# Designing an antibody Fv against a TonB-dependent receptor plug domain

The target is a TonB-dependent receptor plug domain-containing protein from *Arsenicibacter rosenii*.

Target sequence: MPAYLMVVDGKVMTMDEVKKNKAIDPNTIERVDVRKNEPALVLAYGPEAANGVVFVTLKKTAVVKKDPGK

Starting Fv, numbered sequentially along each chain: VH: EVQLVESGGGLVQPGGSLRLSCAASGFTLSDYDIHWVRQAPGKGLEWVAKIYTSGGSTYYADSVKGRFTISADTSKNTAYLQMNSLRAEDTAVYYCSRLDFIDGIFILKYWGQGTLVTVSS VL: DIQMTQSPSSLSASVGDRVTITCRASQDIGYGLAWYQQKPGKAPKLLIYSADNLQSGVPSRFSGSRSGTDFTLTISSLQPEDFATYYCQQQSSPYPWTFGQGTKVEIK

Computed backbone of the complex, before any changes:
Amino acid sequence: MPAYLMVVDGKVMTMDEVKKNKAIDPNTIERVDVRKNEPALVLAYGPEAANGVVFVTLKKTAVVKKDPGK
Amino acid sequence: EVQLVESGGGLVQPGGSLRLSCAASGFTLSDYDIHWVRQAPGKGLEWVAKIYTSGGSTYYADSVKGRFTISADTSKNTAYLQMNSLRAEDTAVYYCSRLDFIDGIFILKYWGQGTLVTVSS
Amino acid sequence: DIQMTQSPSSLSASVGDRVTITCRASQDIGYGLAWYQQKPGKAPKLLIYSADNLQSGVPSRFSGSRSGTDFTLTISSLQPEDFATYYCQQQSSPYPWTFGQGTKVEIK
Repeated sequence: MPAYLMVVDGKVMTMDEVKKNKAIDPNTIERVDVRKNEPALVLAYGPEAANGVVFVTLKKTAVVKKDPGK
Repeated sequence: EVQLVESGGGLVQPGGSLRLSCAASGFTLSDYDIHWVRQAPGKGLEWVAKIYTSGGSTYYADSVKGRFTISADTSKNTAYLQMNSLRAEDTAVYYCSRLDFIDGIFILKYWGQGTLVTVSS
Repeated sequence: DIQMTQSPSSLSASVGDRVTITCRASQDIGYGLAWYQQKPGKAPKLLIYSADNLQSGVPSRFSGSRSGTDFTLTISSLQPEDFATYYCQQQSSPYPWTFGQGTKVEIK
């Protein structure tokens, strides 16, 4: 099982952080983009991106809560 | 052991109604999205609807909107698909499936064995 | 909605043959593609997720690959238990989930 780096609405997260914090509600997902075998990923995100990156775009319906609720 | 068991299929006339059940065991229904996917005889798979009972979220394919209603009873660990105004093109085996999180993506991993709905005069 | 186009719709092959099935996405989905196997009267079984990740318990003769929006399922040496219908599914846009129309692999 490869260990992907997660990027959720631009925030870099490890798989363990996503699982531990319940950071992804499947009902809020607009799009998932799995990227692998791209040398630029390691350049942009560091060595943790070597096996690939999963980019998650969340739905904008709850945008009003995005920054104050961090 | 994760299991899903569909029931409630049968023969119905056009315009009729049926209610399908998806009994879950080995996991708590309210922790997962439950999806219905159907397969017409000799045809491929078509996504129908989903429910996430804890969040109250439902989504429907355009082909069934306004006719089908997905619901759940968490005390019975069971999801339901209420099918109204049935048409010949709704004839299919109906599967329920659990959406799982695997390596950062959501995928339909666990499937029941299906229940046949036949809509015929 | 993302459309998935599978080819061929059916094929005949002998035990031991190398079998290749393709699926094309109507837009860029990255590696967001799953492959399922379905035998008559049975539910689909997950073989591959994220285009090339083999699901636990699936024989190593199954593999997946991606070239742009074209995806390939390969069975390196066909076995008698591999006669089934195969479906791809895009994992990029979840509502609605969309599937290819299927490829039936039959014994020659």

All structures and binding effects here come from computation, and none has been measured.

## CDR-L1 beside the target strand

In round 1, light G30Y is predicted to be highly beneficial for binding. Glycine only grazes target D33, V34 and R35, whereas tyrosine lies against D33 and R35, probably covering strand surface that was left bare. New hydrogen bonds also appear from light Q27 to target R31 and from light Y95 to the backbone of target P26. This variant becomes the parent, the design on which further changes are made.

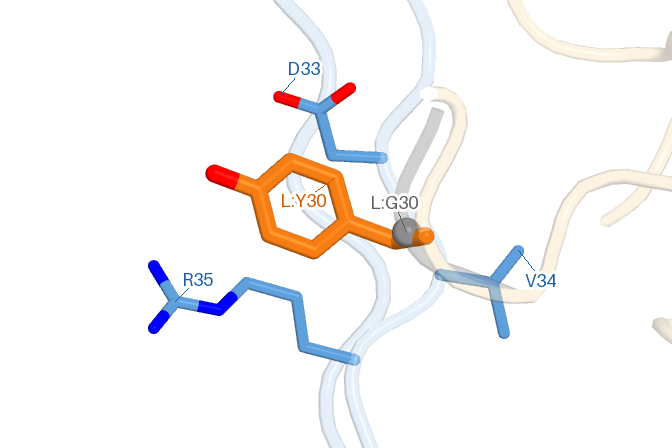
Light G30Y beside target D33, V34 and R35, with the old side chain gray, the new one orange and target residues blue. In every panel, a dashed line is a polar contact in that particular model; some don't hold up in repeat predictions, and the text doesn't count them.

Round 2, light I29F, is a large predicted loss for binding. Isoleucine makes only glancing contact with target R31, and the phenylalanine variant cannot be placed reliably on the target. The contacts do not explain this, though a bulky ring might distort the loop. The parent keeps I29.

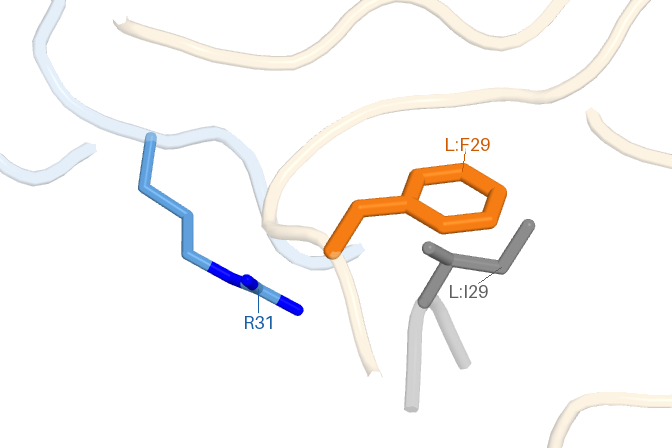
Light I29F near target R31, with the variant laid onto the parent's pose.

In round 3, the expected effect of light Y30E on affinity is strongly detrimental. Glutamate still reaches target D33 and R35, but it brings a negative charge close to target D33 and E38, and the bond from light Q27 to target R31 disappears. Repulsion and the missing ring may both contribute. Tyrosine stays.

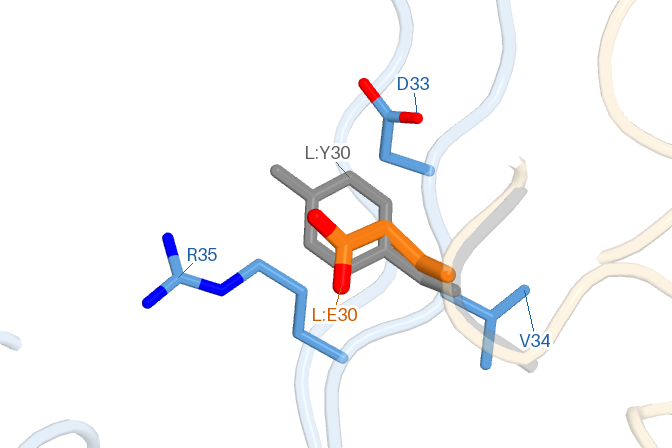
Light Y30E with target D33, V34 and R35.

## CDR-H2, CDR-L1 and the hydrophobic patch

As a result of heavy Y59R in round 4, the design gains predicted affinity. Tyrosine rests on target N27 and hydrogen-bonds to target K59. Arginine instead lies along target K70, at the end of the chain, and bonds to its backbone. Its reach and hydrogen-bond donors seem to outweigh the like charge of target K59 nearby. R59 joins the parent.

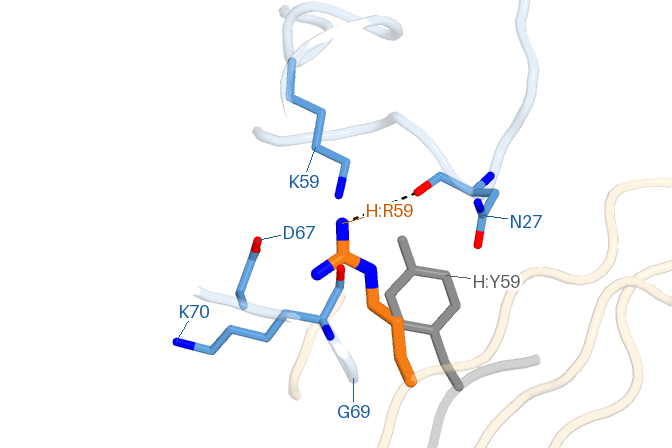
Heavy Y59R with target N27, K59, D67, G69 and K70.

Round 5 tries light Y30L, which is modelled as strongly affinity-reducing. Leucine touches target D33 and R35 just as tyrosine does, but light Q27 and S92 lose contact with target R31, and new heavy-chain contacts do not compensate. Leucine is uncharged, so repulsion cannot be the whole story at this position. Glycine, glutamate and leucine all trail tyrosine, suggesting that its broad ring and perhaps its hydroxyl matter. Y30 remains.

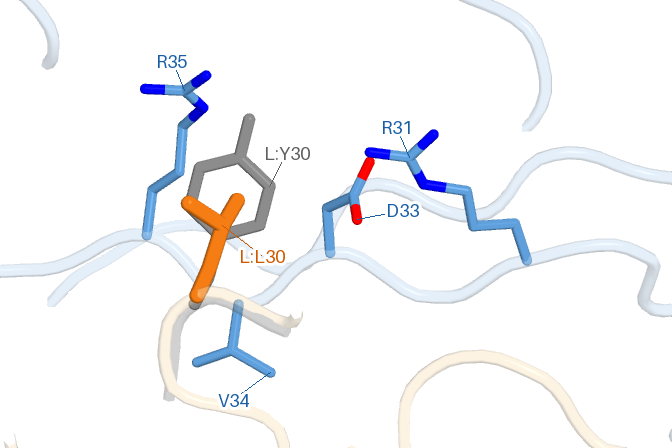
Light Y30L with target R31, D33, V34 and R35.

In round 6, predicted affinity for the heavy F106V variant goes down sharply. Phenylalanine, in CDR-H3, covers a hydrophobic patch formed by target I24, P26 and I29. Valine gives up that patch and merely brushes target V32. It is nonpolar too, but apparently too short to fill the space, and the parent is unchanged.

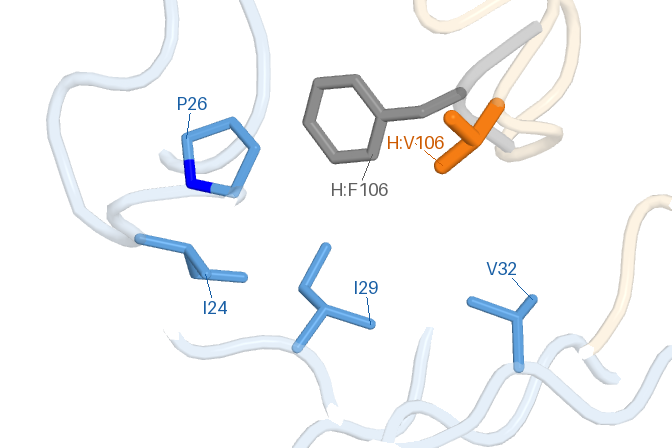
Heavy F106V with target I24, P26, I29 and V32.

## CDR-L3 and its neighbouring loops

For binding to the target, light S92I in round 7 is computed to be harmful. Both residues touch target R31 and pair backbone to backbone with target V32. Serine also bonds to the V32 backbone through its hydroxyl, which isoleucine lacks, and light Y95 loses its bond to target P26 as well. A small polar side chain appears to suit this exposed strand edge, so S92 is kept.

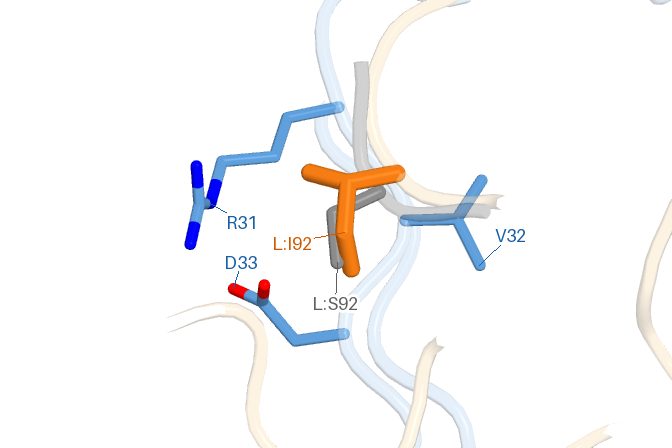
Light S92I with target R31, V32 and D33.

Round 8, light P94S, is an expected loss for binding. Proline sits against target I29, while serine only skims target E30. The hydrogen bonds from light Q27 to target R31 and from light Y95 to target P26 also vanish. Proline may provide both a nonpolar contact and the rigidity that positions CDR-L3. It stays in the parent.

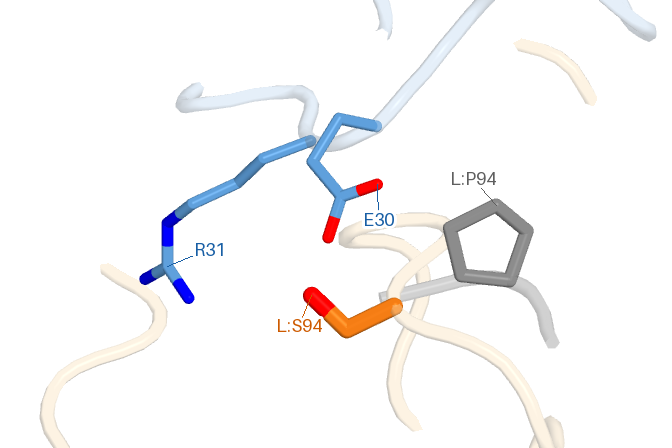
Light P94S near target E30 and R31, with the parent laid onto the variant's pose.

In round 9, the modelled effect of heavy F101N on affinity is detrimental. The ring leans on V18 and K19 of a target helix, whereas asparagine finds no lasting partner. A smaller, polar group is probably a poor match for valine and the hydrocarbon stem of lysine. F101 is retained.

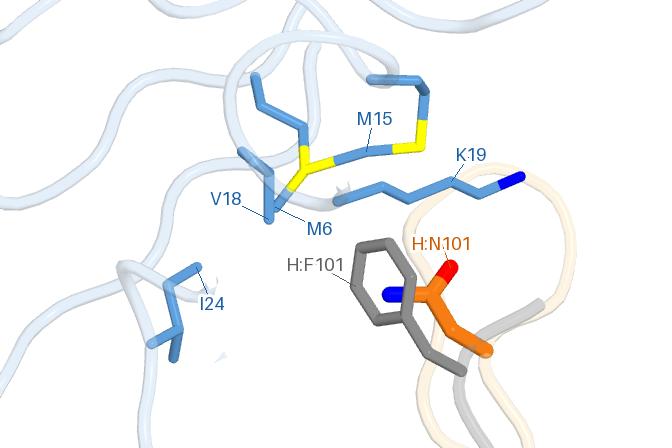
Heavy F101N with target M6, M15, V18, K19 and I24.

With light Y31Q in round 10, a great deal of predicted affinity is lost. Glutamine preserves the backbone pairing with target V34 and still touches V34 and K36. However, tyrosine's hydrogen bond to target N37 is gone, as is the bond from light S50 to target K36. The rigid ring likely places its hydroxyl and supports its neighbours in a way flexible glutamine cannot. The parent keeps Y31.

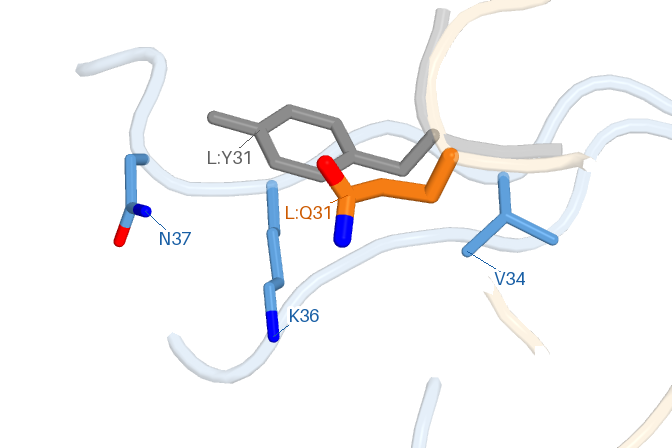
Light Y31Q with target V34, K36 and N37.

## CDR-L2 and the heavy-chain loops

Round 11 combines heavy G104T + light D52L, a pair predicted to be strongly affinity-reducing. In the parent, heavy G104 lies just within reach of target M6, M15 and V54, and light D52 forms a salt bridge with target K36. The variant has no dependable modelled placement. Threonine might crowd the loop, and leucine cannot form the salt bridge, but their effects cannot be separated. Neither is carried forward.

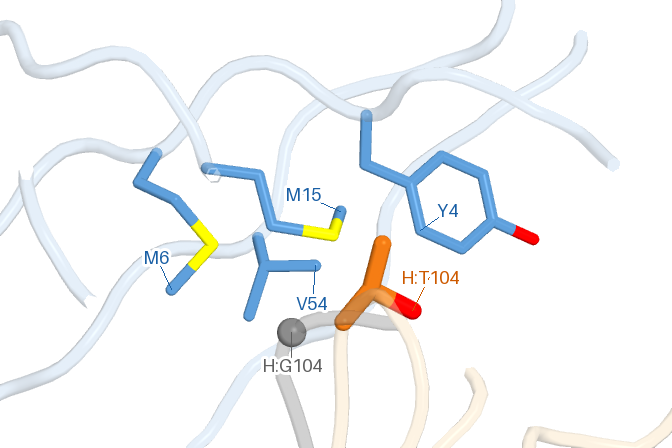
Heavy G104T near target Y4, M6, M15 and V54, with the variant laid onto the parent's pose.

In round 12, predicted affinity for the heavy S57R + light S50T variant goes up. Heavy R57 keeps serine's contact with target N27 and adds a salt bridge to target D25. Light T50 keeps the backbone hydrogen bond with target K36 and adds contact with target V34, plausibly through its extra methyl group, while light N53 lets go of K36. Either change could account for the gain, and both enter the parent.

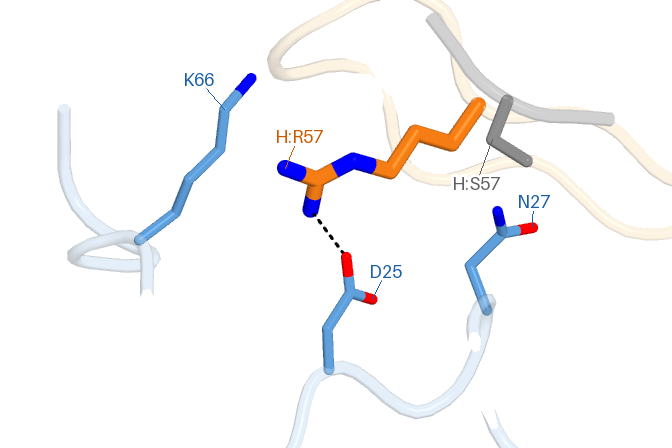
Heavy S57R with target D25, N27 and K66.

Round 13 restores the original tyrosine with heavy R59Y, which is expected to be harmful for binding. In the current parent, arginine bonds to the backbone of target N27 and rests against target K59. Tyrosine holds no stable contact, and light Y95 loses its bond to target P26. Arginine is thus favored in both backgrounds, although its shifting partners leave the reason uncertain. R59 stays.

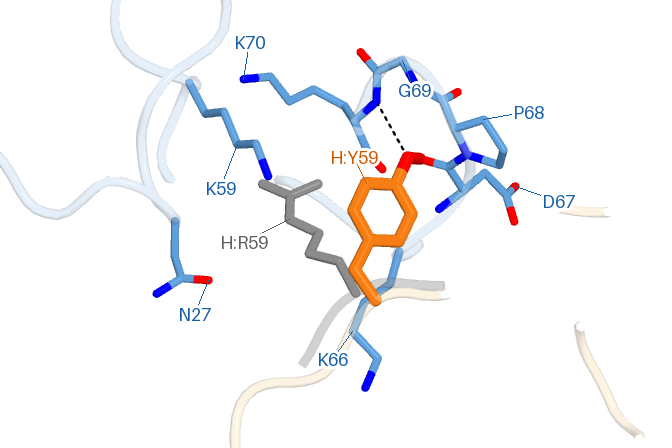
Heavy R59Y with target N27, K59, K66, D67, P68, G69 and K70.

Round 14, light N53I, is predicted to be roughly binding-neutral. Asparagine hydrogen-bonds to target Y4, while isoleucine makes only faint contact with target Y4 and K36. That bond seems to be worth little, perhaps because water can serve as a partner instead. With no clear gain, the parent keeps N53.

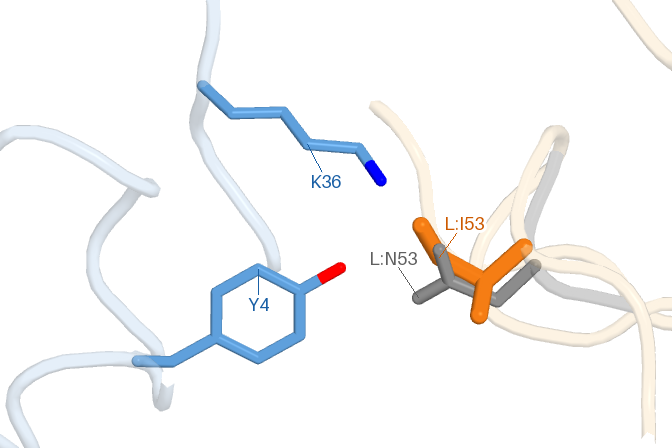
Light N53I with target Y4 and K36.

In round 15, the computed effect of heavy I105F on affinity is detrimental. Isoleucine sits loosely near target V32, V34 and V54, and phenylalanine makes firmer contact with V34. The contacts do not account for the decline, although the larger ring might strain CDR-H3. I105 is retained.

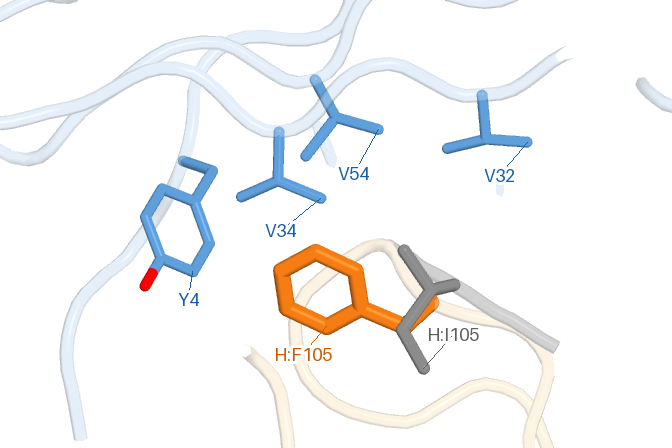
Heavy I105F with target Y4, V32, V34 and V54.

As a result of heavy F106L in round 16, much predicted affinity is lost. Leucine touches target I29 and V32 but misses I24 and P26, which phenylalanine covers. Other contacts rearrange, with heavy L99 leaving target P26 and heavy R59 losing its bond to target N27. Taken with the valine result, this suggests that the patch needs the breadth of an aromatic ring. F106 remains.

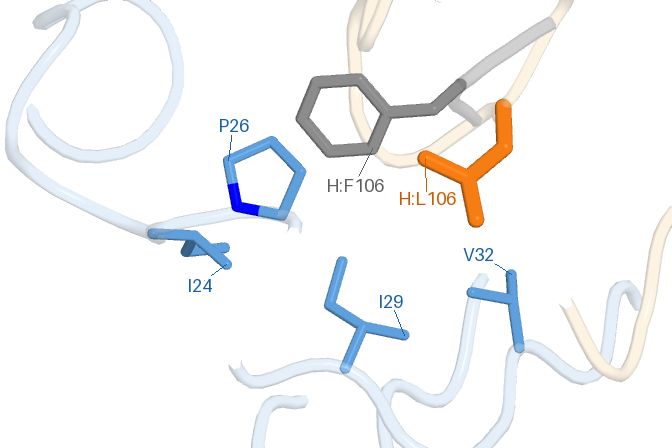
Heavy F106L with target I24, P26, I29 and V32.

## The whole interface

The best design is the parent formed in round 12, carrying heavy S57R + Y59R and light G30Y + S50T. It is predicted to bind far better than the starting Fv, and its interface is modelled with confidence.

Final sequence: VH: EVQLVESGGGLVQPGGSLRLSCAASGFTLSDYDIHWVRQAPGKGLEWVAKIYTSGGRTRYADSVKGRFTISADTSKNTAYLQMNSLRAEDTAVYYCSRLDFIDGIFILKYWGQGTLVTVSS VL: DIQMTQSPSSLSASVGDRVTITCRASQDIYYGLAWYQQKPGKAPKLLIYTADNLQSGVPSRFSGSRSGTDFTLTISSLQPEDFATYYCQQQSSPYPWTFGQGTKVEIK

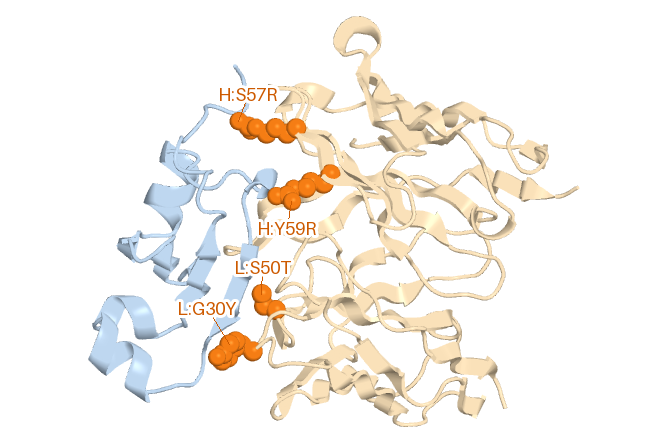
The final complex, with the target pale blue, the binder pale orange and side chains that differ from the start as orange spheres.

Along the target strand from R31 to R35, the predictions favor backbone pairing supported by well-matched side chains. Light Y31 pairs with target V34 and reaches N37, light Y30 covers target D33 and R35, and the small, polar light S92 bonds to target V32. Nearby, proline at light 94 is preferred against target I29.

On the target's nonpolar surfaces, the predictions favor phenylalanine: heavy F106 over target I24, P26 and I29, and heavy F101 against target M15, V18 and K19. Near target N27 they favor arginine at heavy 59. Heavy R57 opposite target D25 and light T50 beside target V34 are supported only as a pair. Light D52 is a sensible partner for target K36, though never tested alone, while light 53 tolerates either asparagine or isoleucine.

The predictions argue against replacing these aromatic rings with smaller residues, placing an acid at light 30, removing the hydroxyl at light 92, or combining heavy G104T + light D52L. They also disfavor phenylalanine at light 29 and heavy 105, so an aromatic ring seems to help only where the target offers a surface that fits it.